Side-chain swaps in a minibinder against a bacteriophage protein

The target is a bacteriophage protein from Enterobacteriaceae, and the sequence used here may be just one domain of it. Its binding site takes in the N-terminal loop, a helix, and several strands with neighbouring loops.

Target sequence: MFKLSESQLNRMFKSAPVFVVEGGKSIRAYHEITTTDEQGVMTETEFLFCREGDLKQGDIVIVENQRFKVQYIKRNGDNTSDCFITLAGGAHARYR

The starting design is a 94-residue minibinder: SKNGVTMKVFVFIKPADKSIKLPYQILIWLNGDGTIAGERILVPESEKALAEKIIEAVRKSAGAKTGEEAMRIILSLLTEEERKRVLVIAVEPD

Folding the sequences together gives this model.
């Protein structure tokens, strides 16, 4: 297992951008967007790379003034997580 | 336990364009023989030359016993100016 120490995690995220989580906390994370090609279909995957435990499924994170919901969390086994996000439907989810 | 990945290496790169605030990322799962078992490279084309130099430095750190040793080897293969732009964190298996 490759476990980052607390000091390594602190060094890794010290300069990372800050994102507000609804409920009053802030976290440091790297916002990443990747594109995969699966049989000619391009898929865009968006996630926040952060310390394990900083986010949980269902959290709403403000990214560039938009609300994003944490849909799925991949624990990387090294005390970090990839927290996959999608636009939350809070603005007008019921509009046809 | 001697086979496979012996080091996990994170490199964060400060963009040359000062208006860009989000660091670029290289993550490498490095085998003990210097081959790359896996990678995640989130670096724009404009930084390709530095990224390729960093990846080669990571390969050349194979055989390091600790993450600190790997980091020192990687940094030693970069110029002083390049070192100012990168954060290297490497971790060995526990």
């Amino acid at each position: 297992m490759f476990k980052l120490s607390e000091s390594q995690l602190n060094r890794m995220f010290k300069s990372a951008p800050v994102f507000v989580v609804e409920g009053g906390k802030s976290i440091r994370a790297y916002h990443e967007i990747t594109t995969t090609d699966e049989q000619g279909v391009m898929t865009e995957t968006e996630f926040l790379f952060c310390r394990e435990g900083d986010l949980k499924q269902g959290d709403i994170v403000i990214v560039e003034n938009q609300r994003f919901k944490v849909q799925y969390i991949k624990r990387n086994g090294d005390n970090t997580s990839d927290c996959f996000i999608t636009l939350a439907g809070g603005a007008h989810a019921r509009y046809r | 336990s001697k086979n496979g990945v012996t080091m996990k290496v994170f490199v964060f790169i400060k963009p040359a364009d000062k208006s860009i605030k989000l660091p670029y990322q290289i993550l490498i799962w490095l085998n003990g023989d210097g081959t790359i078992a896996g990678e995640r490279i989130l670096v724009p084309e404009s930084e390709k030359a530095l990224a390729e130099k960093i990846i080669e430095a990571v390969r050349k750190s194979a055989g390091a016993k600790t993450g600190e040793e790997a980091m020192r080897i990687i940094l030693s293969l970069l110029t002083e100016e390049e070192r100012k732009r990168v954060l290297v964190i490497a971790v060995e298996p526990d």

The structures and all effects on binding are computed, so treat them as plausible guesses rather than measurements. Each step makes one swap in the working design, meaning the best variant so far, and is judged against it.

Step 1 is Leu42Lys, in the binder's third strand, where the leucine rests against target Glu32. Computed binding goes down sharply, and the variant has no reliable placement on the target. A lysine near a glutamate looks attractive on paper, but the fit of leucine's branched, nonpolar side chain probably matters more.

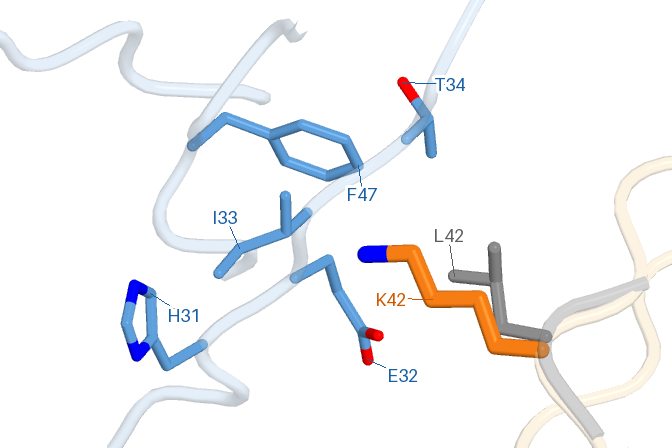
Leu42Lys overlaid on the earlier pose, with the old side chain gray, the new one orange, and target residues including Glu32 and Phe47 blue. The close-ups each come from a single predicted structure, whose polar contacts are dashed; some don't hold up in repeat predictions, and the text doesn't count them.

Step 2, Met71His, changes a residue in the binder's second helix that only grazes target Arg11. The variant is predicted to bind more weakly. Histidine also just brushes Arg11, while binder Ala90 loses its backbone hydrogen bond to target Gln8. The ring may disturb the docking without adding anything useful.

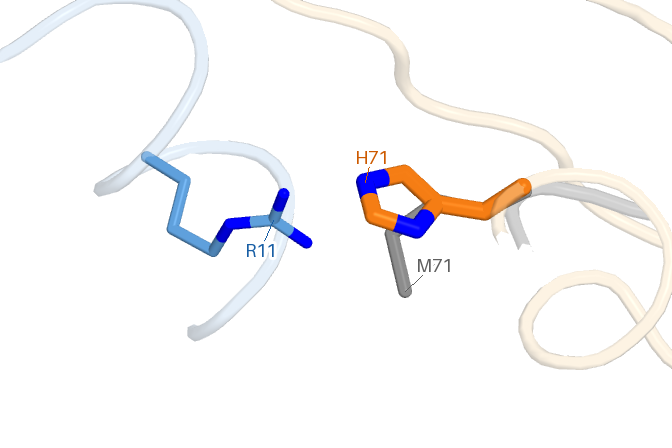
Met71His beside target Arg11.

Step 3 is Glu92Ile, in the binder's C-terminal loop, where the glutamate makes glancing contact with target Met1 and Phe2. The swap is predicted to be very damaging. No dependable complex emerges, and the faint original contacts do not explain why.

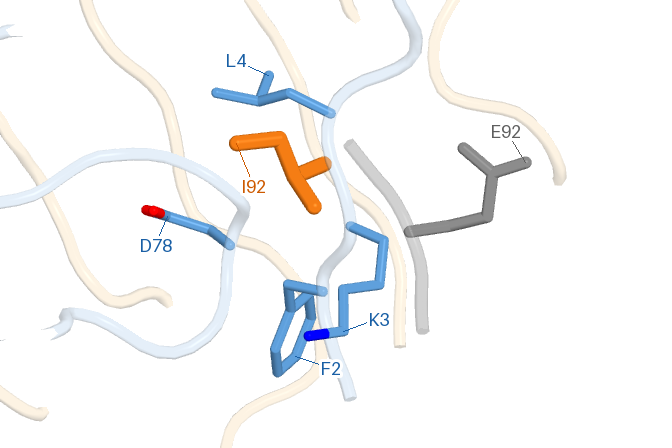
Glu92Ile overlaid on the earlier pose, near target Phe2, Lys3, Leu4 and Asp78.

Step 4 makes Asp94Asn at the binder's C-terminus. The aspartate lies against target Met1 and hydrogen-bonds to its backbone, and their main chains pair up too. Computed binding goes up substantially, making this the working design. Asparagine keeps the main-chain bond to Met1, but now leans on target Lys3 and hydrogen-bonds to its backbone. The likely advantage is that the amide can donate a hydrogen bond, which a carboxylate cannot, at the same short reach.

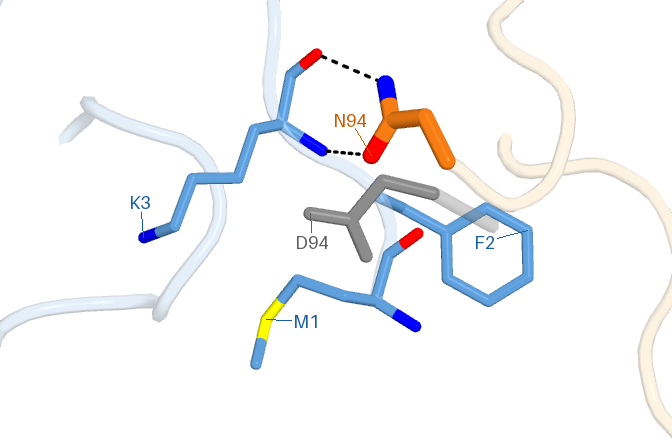
Asp94Asn with target Met1, Phe2 and Lys3.

Step 5, Leu42Met, replaces the binder leucine that sits against target Glu32. The modelled interface deteriorates badly. Methionine still meets Glu32, but binder Phe10, Pro23 and Leu87 lose their packing on target Phe49, Pro17 and Met12, respectively. A longer, unbranched side chain seems to shift the whole binder, so hydrophobicity alone is not enough here.

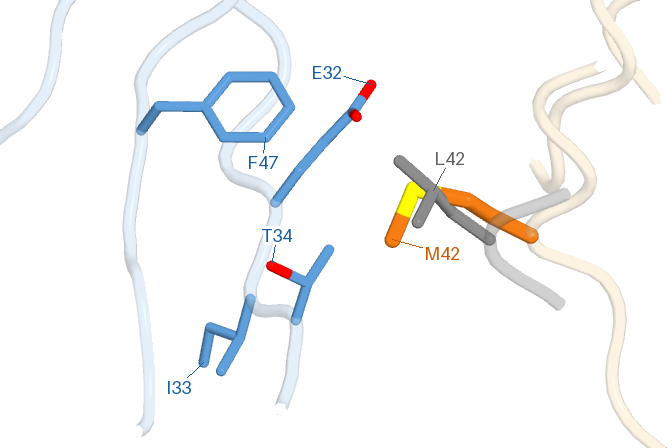
Leu42Met with target Glu32, Ile33, Thr34 and Phe47.

In step 6, Pro93Glu alters the binder's C-terminal loop where proline lies against target Phe2. This variant is predicted to bind far more weakly, and its position on the target becomes uncertain. Proline probably both stiffens the tail and offers the aromatic ring a nonpolar surface, while a flexible, charged glutamate does neither well.

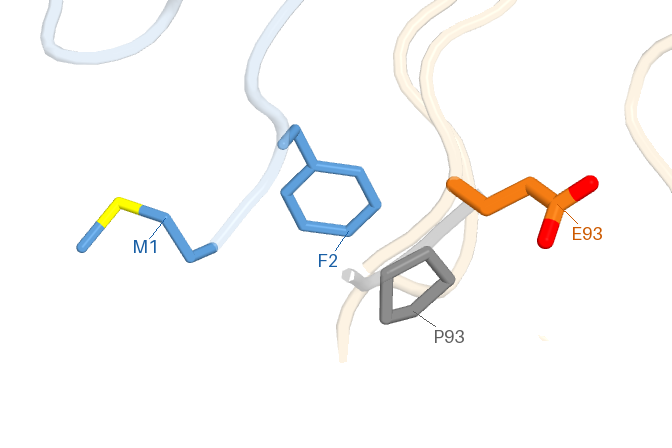
Pro93Glu overlaid on the earlier pose, beside target Met1 and Phe2.

Step 7 is Arg40Val, in the binder's third strand. The arginine packs against target Phe47 and forms a salt bridge with target Asp82. Computed binding drops steeply. Valine makes no lasting contact, and binder Pro23 and Leu87 come away from target Pro17 and Met12. Valine suits a strand, but presumably lacks the reach and charge needed here.

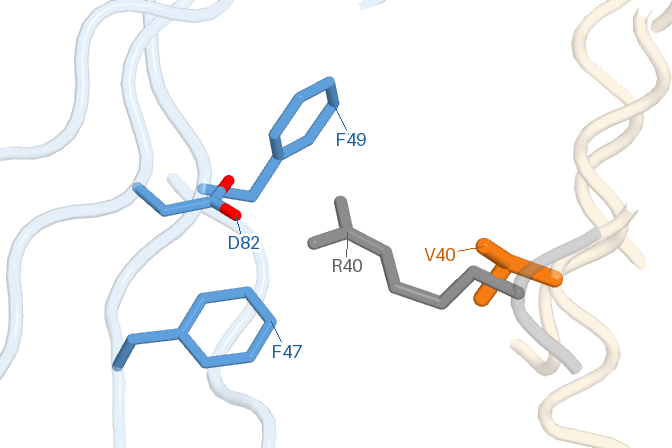
Arg40Val with target Phe47, Phe49 and Asp82.

Step 8 tries Thr6Ile in the binder's first strand, where threonine only skims target Phe2. It is predicted to be highly damaging. Isoleucine skims Phe2 in much the same way, so the contacts leave this result unexplained.

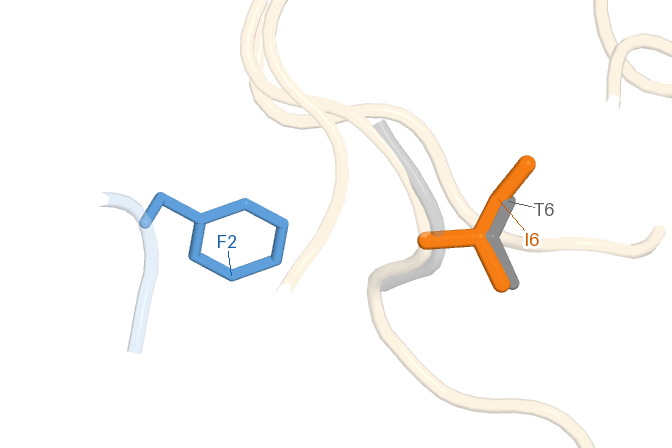
Thr6Ile beside target Phe2.

Step 9, Phe10Trp, changes a first-strand binder residue nestled among target Leu4, Met12 and Phe49. Computed binding falls a long way, with no convincing docked arrangement. The likely reason is that this hydrophobic patch fits a phenyl ring and has no room for the larger indole.

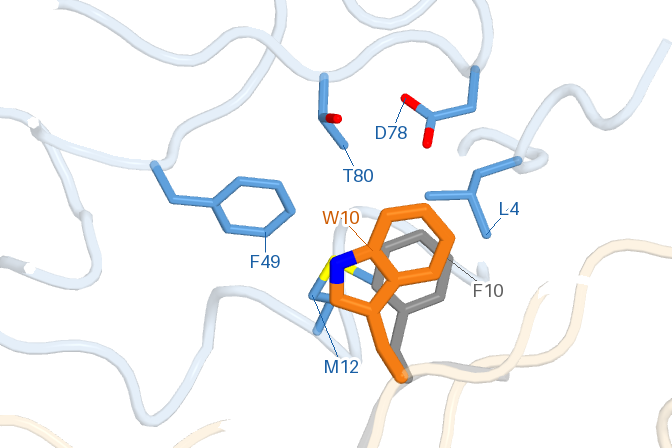
Phe10Trp overlaid on the earlier pose, among target residues including Leu4, Met12 and Phe49.

Step 10 is Asn94Gln, at the binder residue that hydrogen-bonds to the backbones of target Met1 and Lys3 and rests on Lys3. The modelled interface deteriorates markedly. Glutamine keeps the hydrogen bonds but loses the packing. Since the amide is unchanged, the extra methylene probably spoils the close fit.

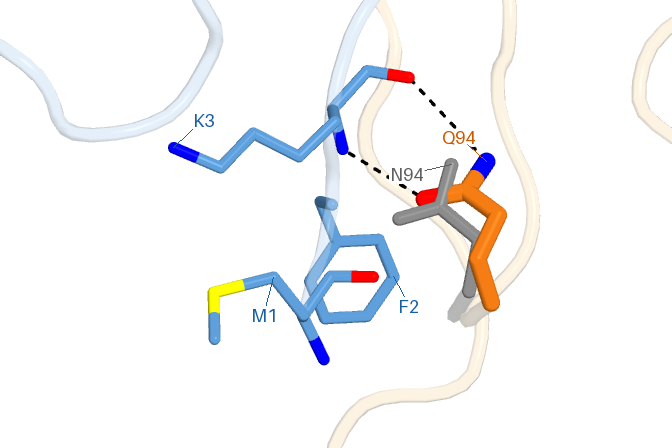
Asn94Gln with target Met1, Phe2 and Lys3.

Step 11 makes Val5Phe in a binder loop, where valine sits against target Phe2. The variant is predicted to bind much more weakly and cannot be placed with confidence. Binder Lys8, Val91 and Pro93 already surround Phe2, so an added ring may overcrowd the spot.

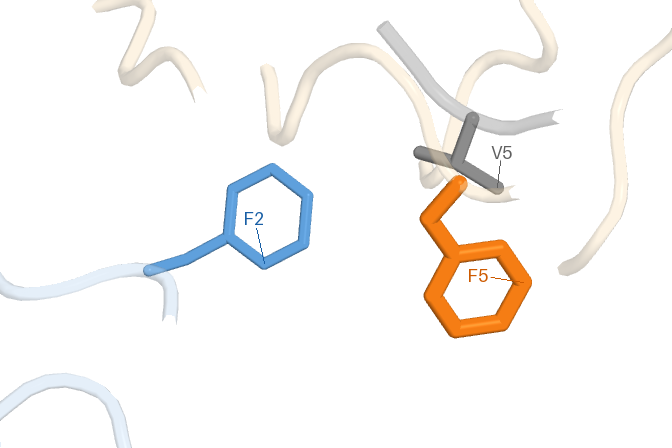
Val5Phe beside target Phe2.

Step 12 is Leu22Arg, in a binder loop where leucine touches target Pro17 and His31. Computed binding goes up, and the swap joins Asp94Asn in the working design. Arginine gives up Pro17 but stays against His31, hydrogen-bonds to its backbone, and forms a salt bridge with target Glu32. This part of the site appears to suit a polar side chain better than a purely greasy one.

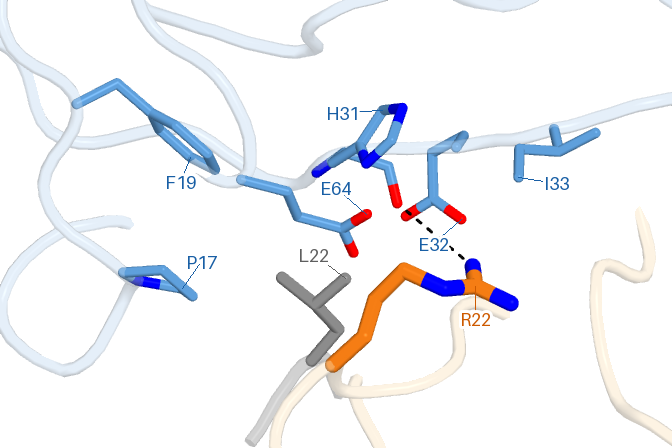
Leu22Arg with target residues including Pro17, His31 and Glu32.

Step 13 applies Pro93Glu to the updated working design, again replacing the proline that rests on target Phe2. The swap is predicted to be severely damaging, and once more no trustworthy complex results. The gain at binder position 22 apparently cannot make up for a disrupted tail.

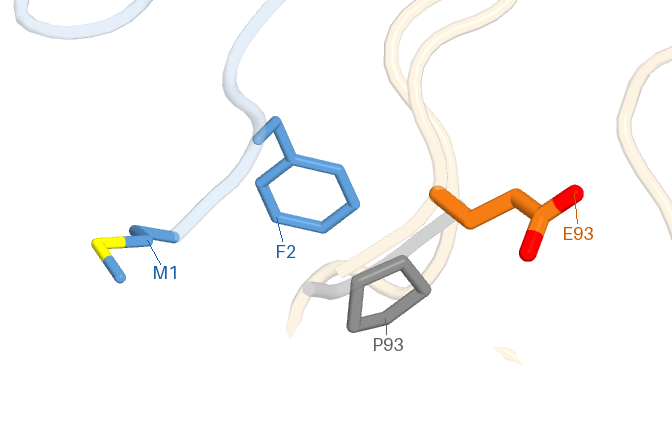
Pro93Glu overlaid on the earlier pose, with target Met1 and Phe2.

Step 14 is Met71Glu, at a binder helix position that has no stable target contact in the working design. The variant is predicted to bind more tightly, so the swap is carried forward. Glutamate forms a salt bridge with target Arg11. Its negative charge, which methionine and histidine both lack, probably draws this peripheral position into the interface.

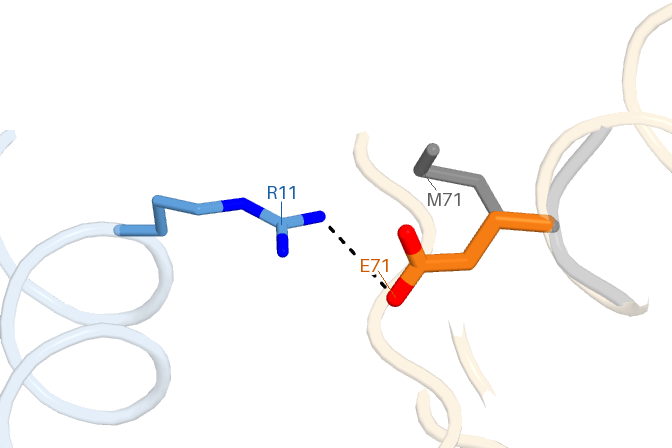
Met71Glu beside target Arg11.

Step 15, Phe12Tyr, adds a hydroxyl to a ring in the binder's first strand that contacts target Met12, Tyr30 and Phe49. Computed binding goes down heavily. Tyrosine retains only Met12, and binder Gln25 loses its hydrogen bond to target Glu32. The hydroxyl is likely hard to bury in this patch, forcing the binder to sit differently.

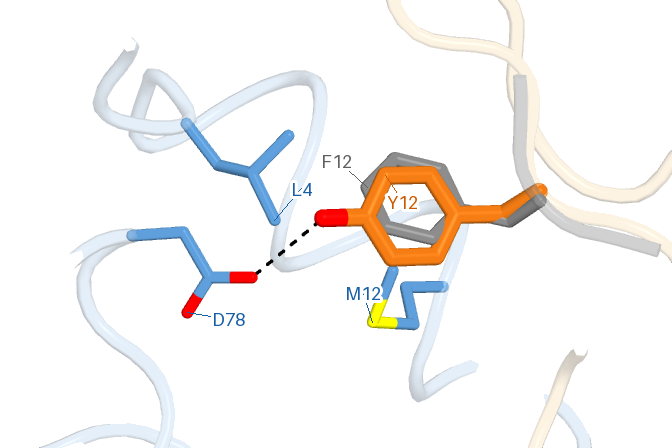
Phe12Tyr, with the old binder overlaid on the new pose, near target Leu4, Met12 and Asp78.

Step 16 tries Pro93Val at the binder proline lying against target Phe2. The modelled interface deteriorates, though less than with glutamate. Valine keeps the Phe2 contact, but binder Asn94 loses its hold on target Lys3, and the bond from binder Gln25 to target Glu32 goes too. Valine seems to supply proline's nonpolar surface without the backbone restraint that positions the next residue.

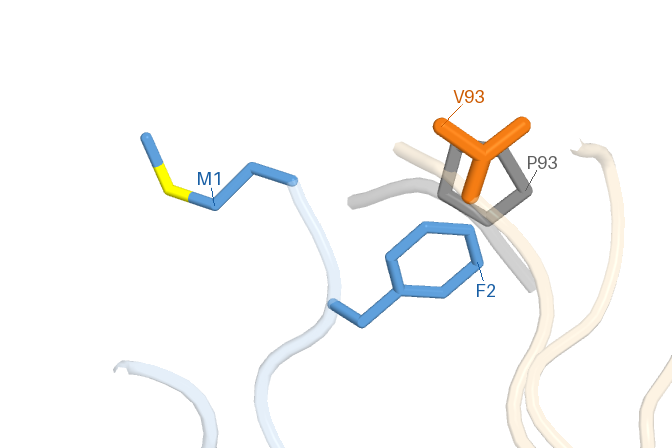
Pro93Val with target Met1 and Phe2.

Step 17 is Arg22His, replacing the binder arginine that engages target His31 and pairs with Glu32. The swap is predicted to be tolerated, with computed binding about level, and the working design keeps arginine. Histidine only brushes His31, and binder Gln25 loses its bond to Glu32. The contacts do not explain the tie, but it suggests that the salt bridge is dispensable and polarity may be enough.

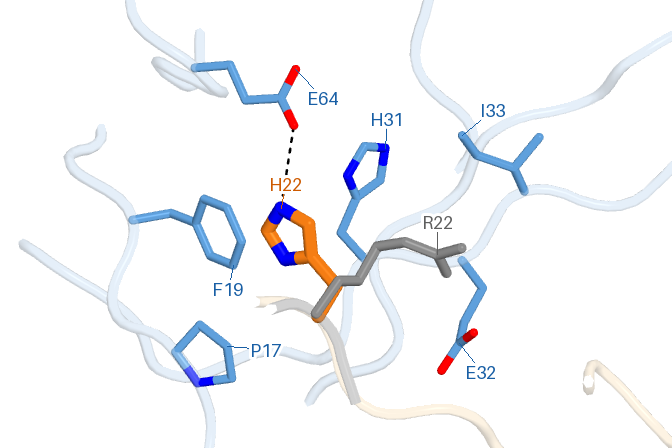
Arg22His with target residues including Pro17, His31 and Glu32.

The best design overall carries Leu22Arg, Met71Glu and Asp94Asn. It is predicted to bind far more tightly than the start, and its interface is modelled with confidence.

Final sequence: SKNGVTMKVFVFIKPADKSIKRPYQILIWLNGDGTIAGERILVPESEKALAEKIIEAVRKSAGAKTGEEAERIILSLLTEEERKRVLVIAVEPN

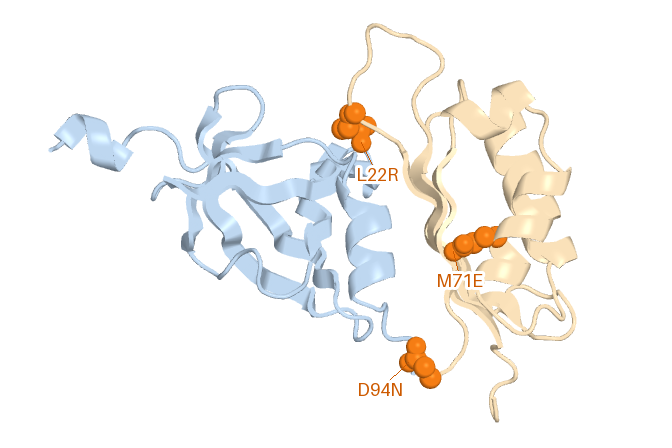
The final complex, with the target pale blue, the binder pale orange, and side chains that differ from the start as orange spheres.

For this target, the predictions favor a closely fitted hydrophobic core. Binder Phe10 and Phe12 cover target Leu4, Met12, Tyr30 and Phe49, with binder Leu87, Ile89 and Val91 alongside. Around target Phe2, they favor a small valine at binder position 5 and proline at 93, followed by a short amide at 94 to meet the target backbone. On the target's strands, they favor a branched leucine at binder position 42 and a long, positive arginine at 40, reaching target Phe47 and Asp82.

At the edges, the predictions favor an acidic residue at binder position 71, facing target Arg11, and arginine or histidine at 22. They argue against enlarging or hydroxylating the core rings, lengthening the side chains at 42 and 94, or loosening the tail. They also disfavor isoleucine in place of binder Thr6 or Glu92, even though those residues hardly touch the target.